Designing a nanobody against an Rrf2 family regulator

A glutamine on one of the target's helices sits in the middle of this site, within reach of several residues of the starting nanobody. The target is an Rrf2 family transcriptional regulator from Armatimonadota.

Target sequence: MISSRGKYATRALLHLAQREGQAPVSIQEISERQVIPLKFLEQILLTLKQAGFVTSRKGPGGGYQLAKSATKISLGEVVRVFEGPLALVSCASVTRFGECGCPHPEVCGLREVWIEARHALAQVLDLTTFADIVQRQSHLEAGHHAIHDFSI

Starting nanobody: QVQLQESGGGLVQAGGSLRLSCAASGNTSGISIMGWYRQAPGKEREFVAGIANLGRANYADSVKGRFTISRDNAKNTVYLQMNSLKPEDTAVYYCAVAPEGVNIHSGDLPYWGQGTQVTVSS

Here is the predicted structure of the unmutated complex.
Amino acid sequence: MISSRGKYATRALLHLAQREGQAPVSIQEISERQVIPLKFLEQILLTLKQAGFVTSRKGPGGGYQLAKSATKISLGEVVRVFEGPLALVSCASVTRFGECGCPHPEVCGLREVWIEARHALAQVLDLTTFADIVQRQSHLEAGHHAIHDFSI
Amino acid sequence: QVQLQESGGGLVQAGGSLRLSCAASGNTSGISIMGWYRQAPGKEREFVAGIANLGRANYADSVKGRFTISRDNAKNTVYLQMNSLKPEDTAVYYCAVAPEGVNIHSGDLPYWGQGTQVTVSS
């Protein structure tokens, strides 16, 4: 399961992606609009900045903005910064194979299934950009308004 | 360690169609996403389309509805069906692959093909 820290990080970046091309966004706005506790958001934004996803500007009119186009930021790379490798169990990790407690890891049928699951998850996350997510959210909002606007 | 061979480029009239192919060979076991970039004269390389081995696809906005990406995993081959071509689609088209965890959208990828020229005349 993705942690609260990981979920908050993806919500903060989505907010900034929606504001792309506008003035920098205050931490207070992100905290209030995305319902992220300020203590976590401060640390999350520092991590995002260190990873190269956001920049900050001090002083009046300052705040946070994306460091690069939302079209160039994948959901997968952000999730990996906060959650590490996407392996569902340790023995399904390419870099941590020797940590499995299974009797016969080289011929473990369960391990093969976990590897397939990781690949499926990674492909969805790694192909999806924050620009795609903004677009998808806009489409969902248009559909929601259409349903809500009907007199039924 | 991975070799990419594009084919299918050429000269076509506006409104026409072309189908590009790219076959991957060598150490292909780590390939997660296959895709296409293009570079017009005087411009930077730009993402066109990508496809994961389970079939999920993503397209640049400029080609949505006109281009279709597909993939044959058994042959390690990706295809780009380009319909309703415009002069603005004129570019060298590059095949690209990304291992798991590598952002196909970054443009800083470990393996590229030699490119195939697509020219769309008005």

The glutamine is the target's Q123. Numbering runs sequentially along each chain and follows no antibody scheme. All structures and binding effects here come from computation, not experiment. Each mutant is built on the running best and compared with it, beginning with the starting nanobody, and every change is in the binder.

1. What do A52→G and N53→D do together in CDR2? Computed binding goes up sharply, and this mutant becomes the running best. A52 rests against the target's Q123, whereas glycine only grazes Q123 and L127. N53 hydrogen-bonds to Q123 through side chain and backbone; aspartate keeps the backbone bond and adds one to the target's H119. Elsewhere, the binder's S32 bonds to Q123, L54 reaches H119 and E100 pairs with the target's R80, while L54 and G101 lose backbone hydrogen bonds. The loop may settle more comfortably, but neither change can be credited alone.

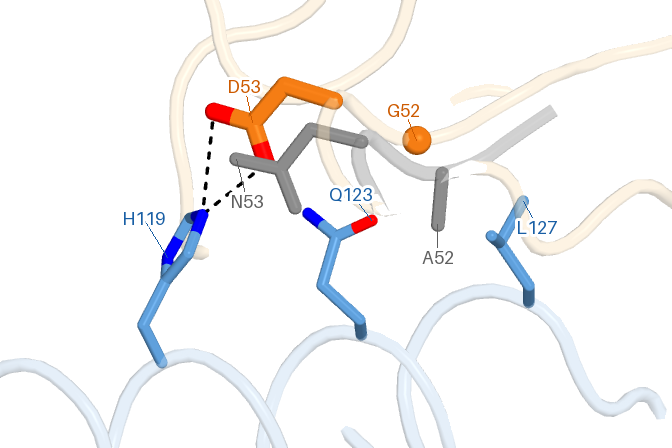
A52→G and N53→D near the target's H119, Q123 and L127, with old side chains gray, new ones orange and target residues blue. Here and below, any dashes link polar atoms that lie close in one sampled model; the text goes by what most predictions agree on, which may be fewer bonds.

2. How does A98→S in CDR3 fare? It is predicted to be tolerated, with no real gain, so the running best keeps alanine. Neither side chain makes lasting contact with the target. Some contacts shift elsewhere, notably around the binder's E100, but the added hydroxyl finds no target partner.

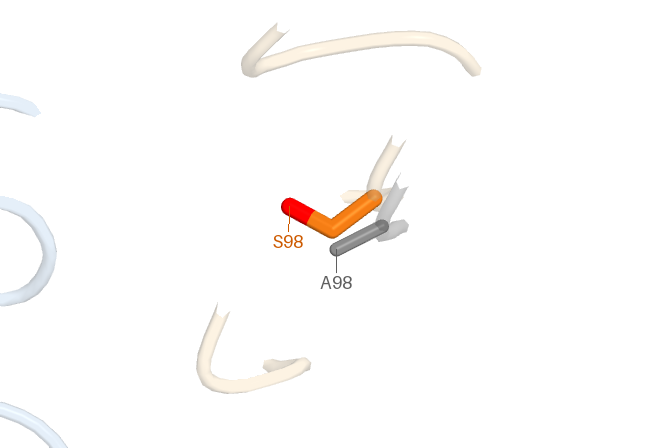
A98→S, with no target residue close enough to be drawn.

3. What happens with E100→V in CDR3? The modelled interaction gets weaker, and glutamate stays. E100 forms salt bridges with the target's R80 and R118 and lies against V94. Valine, short and uncharged, holds on to none of them. Losing the negative charge between these arginines is the likely cost.

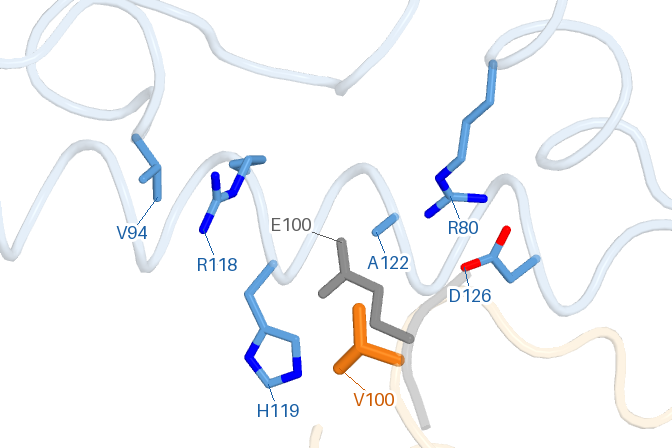
E100→V among the target's R80, V94 and R118.

4. What about N103→H with H105→Y, both in CDR3? This mutant is predicted to bind worse and is set aside. Like asparagine, H103 hydrogen-bonds to the target's E77 and K72 backbone, and it adds packing against K72 and I73. Y105 keeps the histidine's contacts with the target's L127 and T129, reaches K72 and S74, and bonds to the L127 backbone. These richer contacts do not explain the decline, and either change could be responsible.

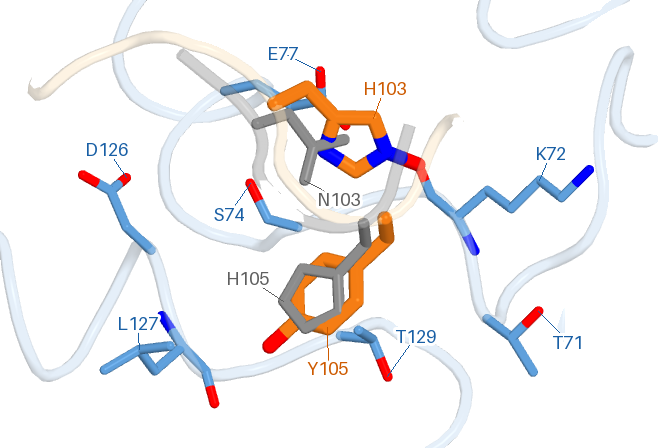
N103→H and H105→Y beside the target's K72, S74, E77, L127 and T129.

5. Does L54→I in CDR2 make a difference? It is expected to hurt, so leucine remains. L54 lies across the target's H119, A120 and Q123. Isoleucine gains a backbone hydrogen bond to Q123 but no longer touches H119. Branching closer to the backbone may suit this helix surface less well.

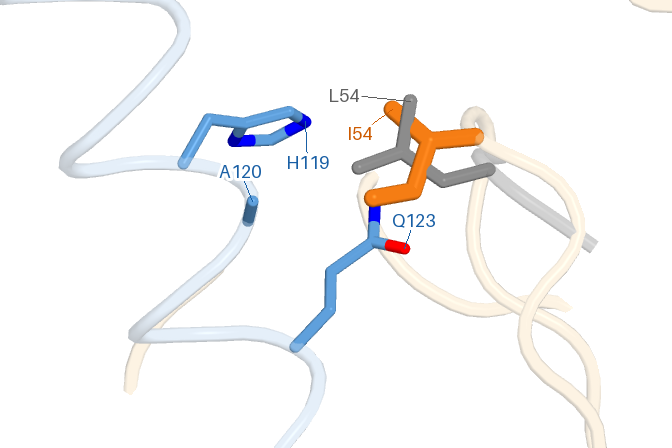
L54→I against the target's H119, A120 and Q123.

6. How does the complex respond to I33→D in CDR1? The change is predicted to be severely damaging and is dropped. I33 packs against the target's D126 and L127, while the mutant has no reliably modelled position on the target. Aspartate would probably trade a hydrophobic contact for repulsion from D126.

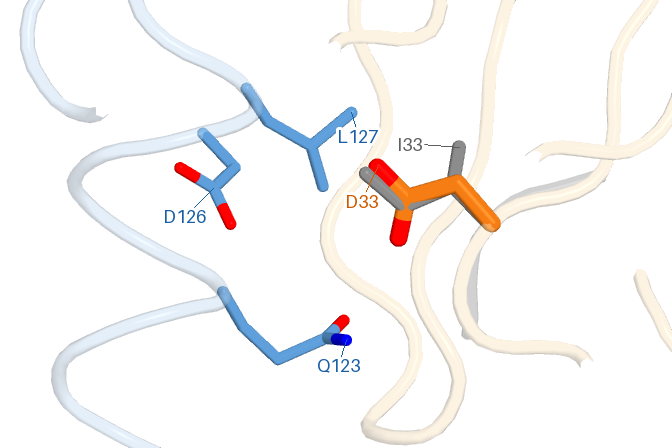
I33→D laid onto the earlier design's pose, near the target's Q123, D126 and L127.

7. What follows from S32→Y, also in CDR1? The modelled interaction gets stronger, and the tyrosine joins the running best. Serine offers just a hydrogen bond to the target's Q123. Tyrosine spreads over H119, Q123 and D126, and bonds to D126 and the backbones of A122 and Q123. A ring with a polar tip seems well matched to this partly polar helix face, even though the binder's I33 loses touch with D126.

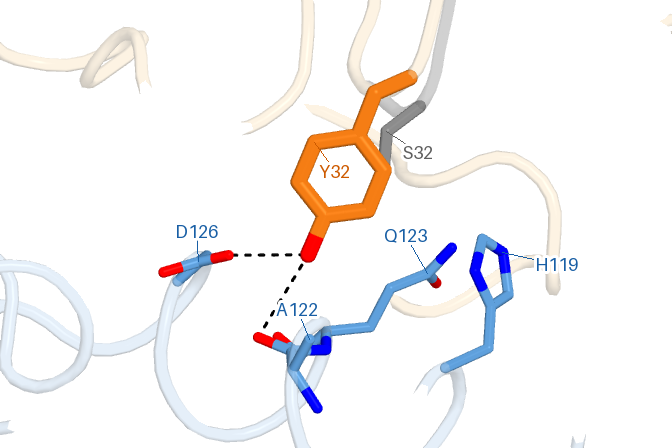
S32→Y alongside the target's H119, A122, Q123 and D126.

8. Where do G50→N and N58→Y in CDR2 lead? Computed binding goes down steeply, and neither is kept. In the running best, G50 just brushes the target's L127, while N58 leans on L127 and hydrogen-bonds to its backbone and to D132. The mutant cannot be placed with confidence. Either larger residue might crowd L127, and tyrosine might break the asparagine's bonds.

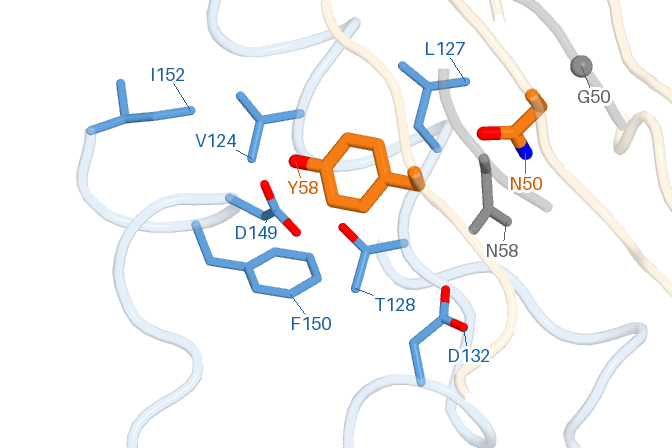
G50→N and N58→Y near the target's V124, L127, T128 and D132.

9. What is the effect of N103→R with S106→G in CDR3? The pair is predicted to bind much worse and goes no further. Arginine makes a salt bridge with the target's E77, but gives up the asparagine's bond to the K72 backbone and approaches the positively charged K68. At binder position 106, serine and glycine alike hardly reach K72. Repulsion or a looser loop could be at fault; this mutant cannot separate them.

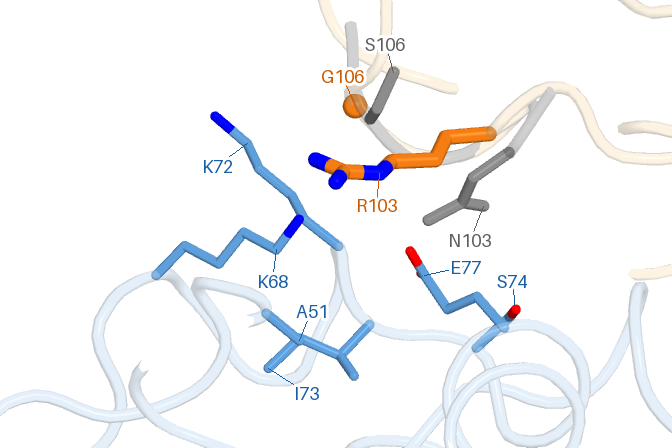
N103→R and S106→G near the target's K68, K72 and E77.

10. How does D53→Y in CDR2 turn out? It is expected to hurt badly, and aspartate is retained. D53 hydrogen-bonds to the target's H119 and Q123, and with tyrosine no dependable arrangement of the complex emerges. A large ring probably cannot reproduce the bonds of this short polar side chain.

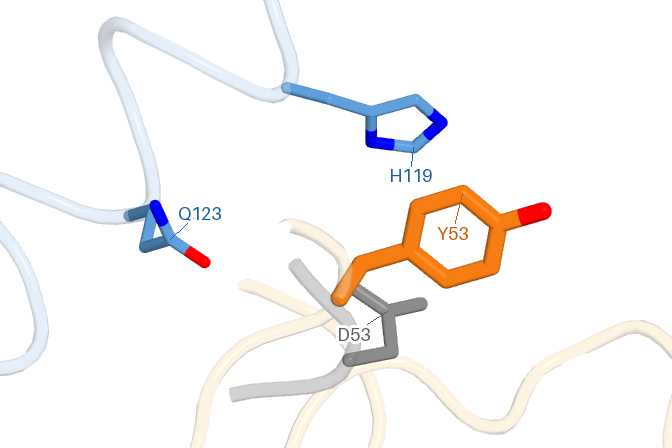
D53→Y next to the target's H119 and Q123.

11. What does S106→F do on its own in CDR3? The modelled interaction gets much weaker, so serine stays. Serine scarcely meets the target's K72, whereas phenylalanine presses against both K68 and K72. The binder's framework residue D61 also loses its hydrogen bond to the target's Q135. A bulky nonpolar group may be a poor neighbor for these lysines.

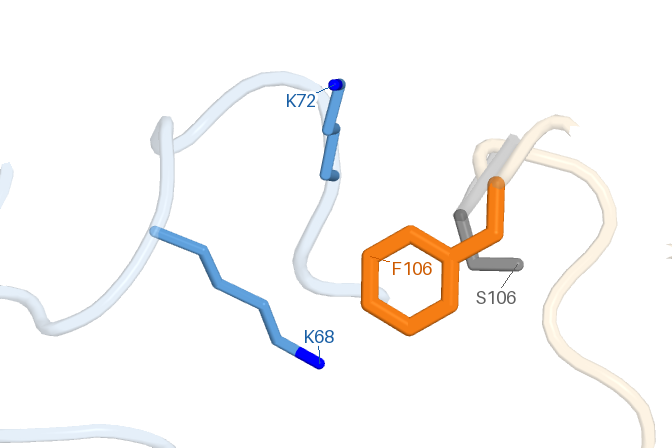
S106→F beside the target's K68 and K72.

12. And S106→L at the same position? Computed binding goes down, though less than with phenylalanine, and the running best is unchanged. Leucine likewise replaces serine's glancing contact with packing on the target's K68 and K72. Both mutants suggest that hydrophobic bulk is unwelcome here, despite the extra contact.

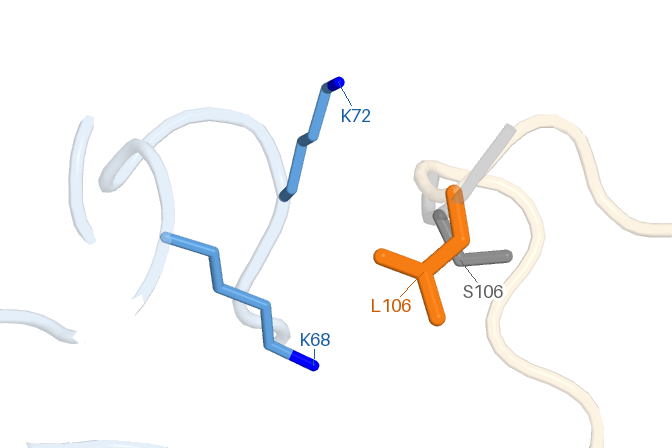
S106→L beside the target's K68 and K72.

13. What comes of G52→Y in CDR2? It is predicted to be highly damaging, and glycine is kept. G52 sits at the edge of contact with the target's Q123 and L127, and the tyrosine mutant yields no trustworthy model of the complex. There is probably too little room for a ring.

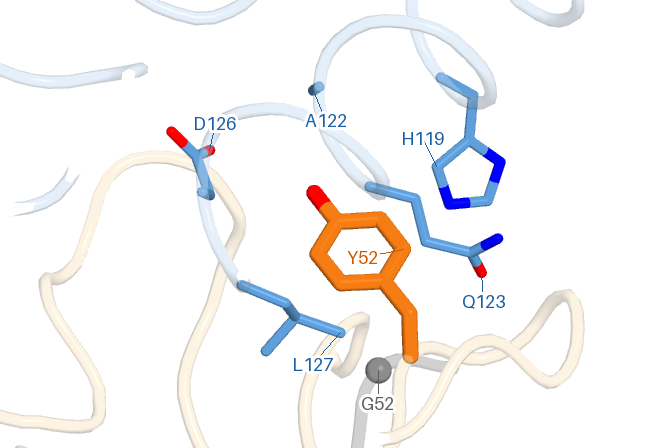
G52→Y among the target's H119, Q123, D126 and L127.

14. How does H105→F in CDR3 compare? It is predicted to be advantageous and enters the running best. Histidine touches the target's K72, L127 and T129; phenylalanine keeps these and adds S74. A nonpolar ring plausibly fits better against the leucine and the lysine's carbon chain. Tyrosine reaches the same residues in mutant 4, so its hydroxyl, the accompanying N103→H or the different background may account for that outcome.

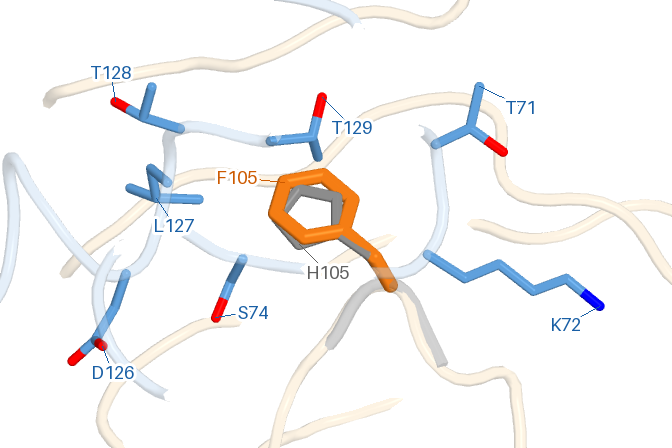
H105→F near the target's K72, S74, L127 and T129.

15. What does D53→Y do now that F105 is present? This mutant is predicted to bind worse, and aspartate stays. Here the complex can be modelled: tyrosine has a backbone hydrogen bond to the target's Q123 but lacks the aspartate's bond to H119, and the binder's Y32 also loses contact with H119. The penalty is smaller than in mutant 10, yet both point to a short polar residue.

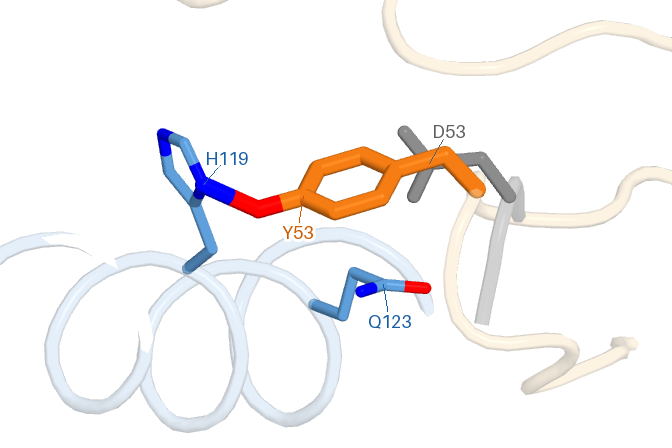
D53→Y in the F105 background, next to the target's H119 and Q123.

The overall best is mutant 14, carrying S32→Y, A52→G, N53→D and H105→F. It is predicted to bind far better than the starting nanobody, with a confidently modelled interface.

Final nanobody: QVQLQESGGGLVQAGGSLRLSCAASGNTSGIYIMGWYRQAPGKEREFVAGIGDLGRANYADSVKGRFTISRDNAKNTVYLQMNSLKPEDTAVYYCAVAPEGVNIFSGDLPYWGQGTQVTVSS

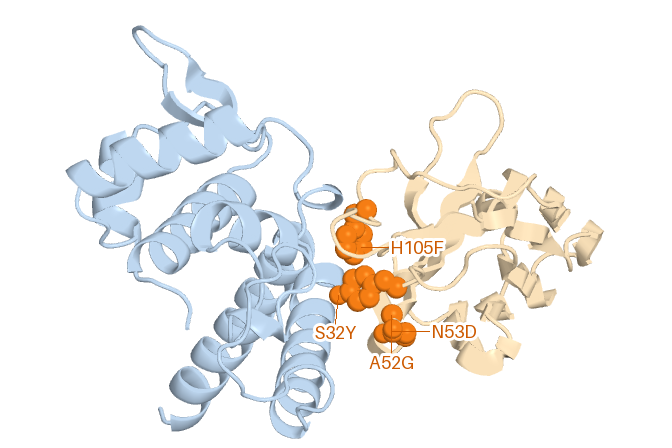
The whole final complex, with the target pale blue, the binder pale orange and side chains that differ from the start as orange spheres.

The predictions favor a binder that covers the target's helix from H119 to L127. That means tyrosine at binder position 32, leucine at 54, hydrophobic isoleucine at 33, and a short hydrogen-bonding aspartate at 53, with little bulk at 52. Around this core, they favor a negative charge at 100 for the target's R80 and R118, and a nonpolar ring at 105 against K72, S74, L127 and T129. Asparagines at 58 and 103 supply hydrogen bonds to the target's backbone and to D132 and E77, though neither is tested alone. The predictions argue against aspartate at 33, valine at 100, isoleucine at 54, large rings at 52 or 53, enlarging 50 and 58 together, and hydrophobic bulk at 106 beside the target's lysines.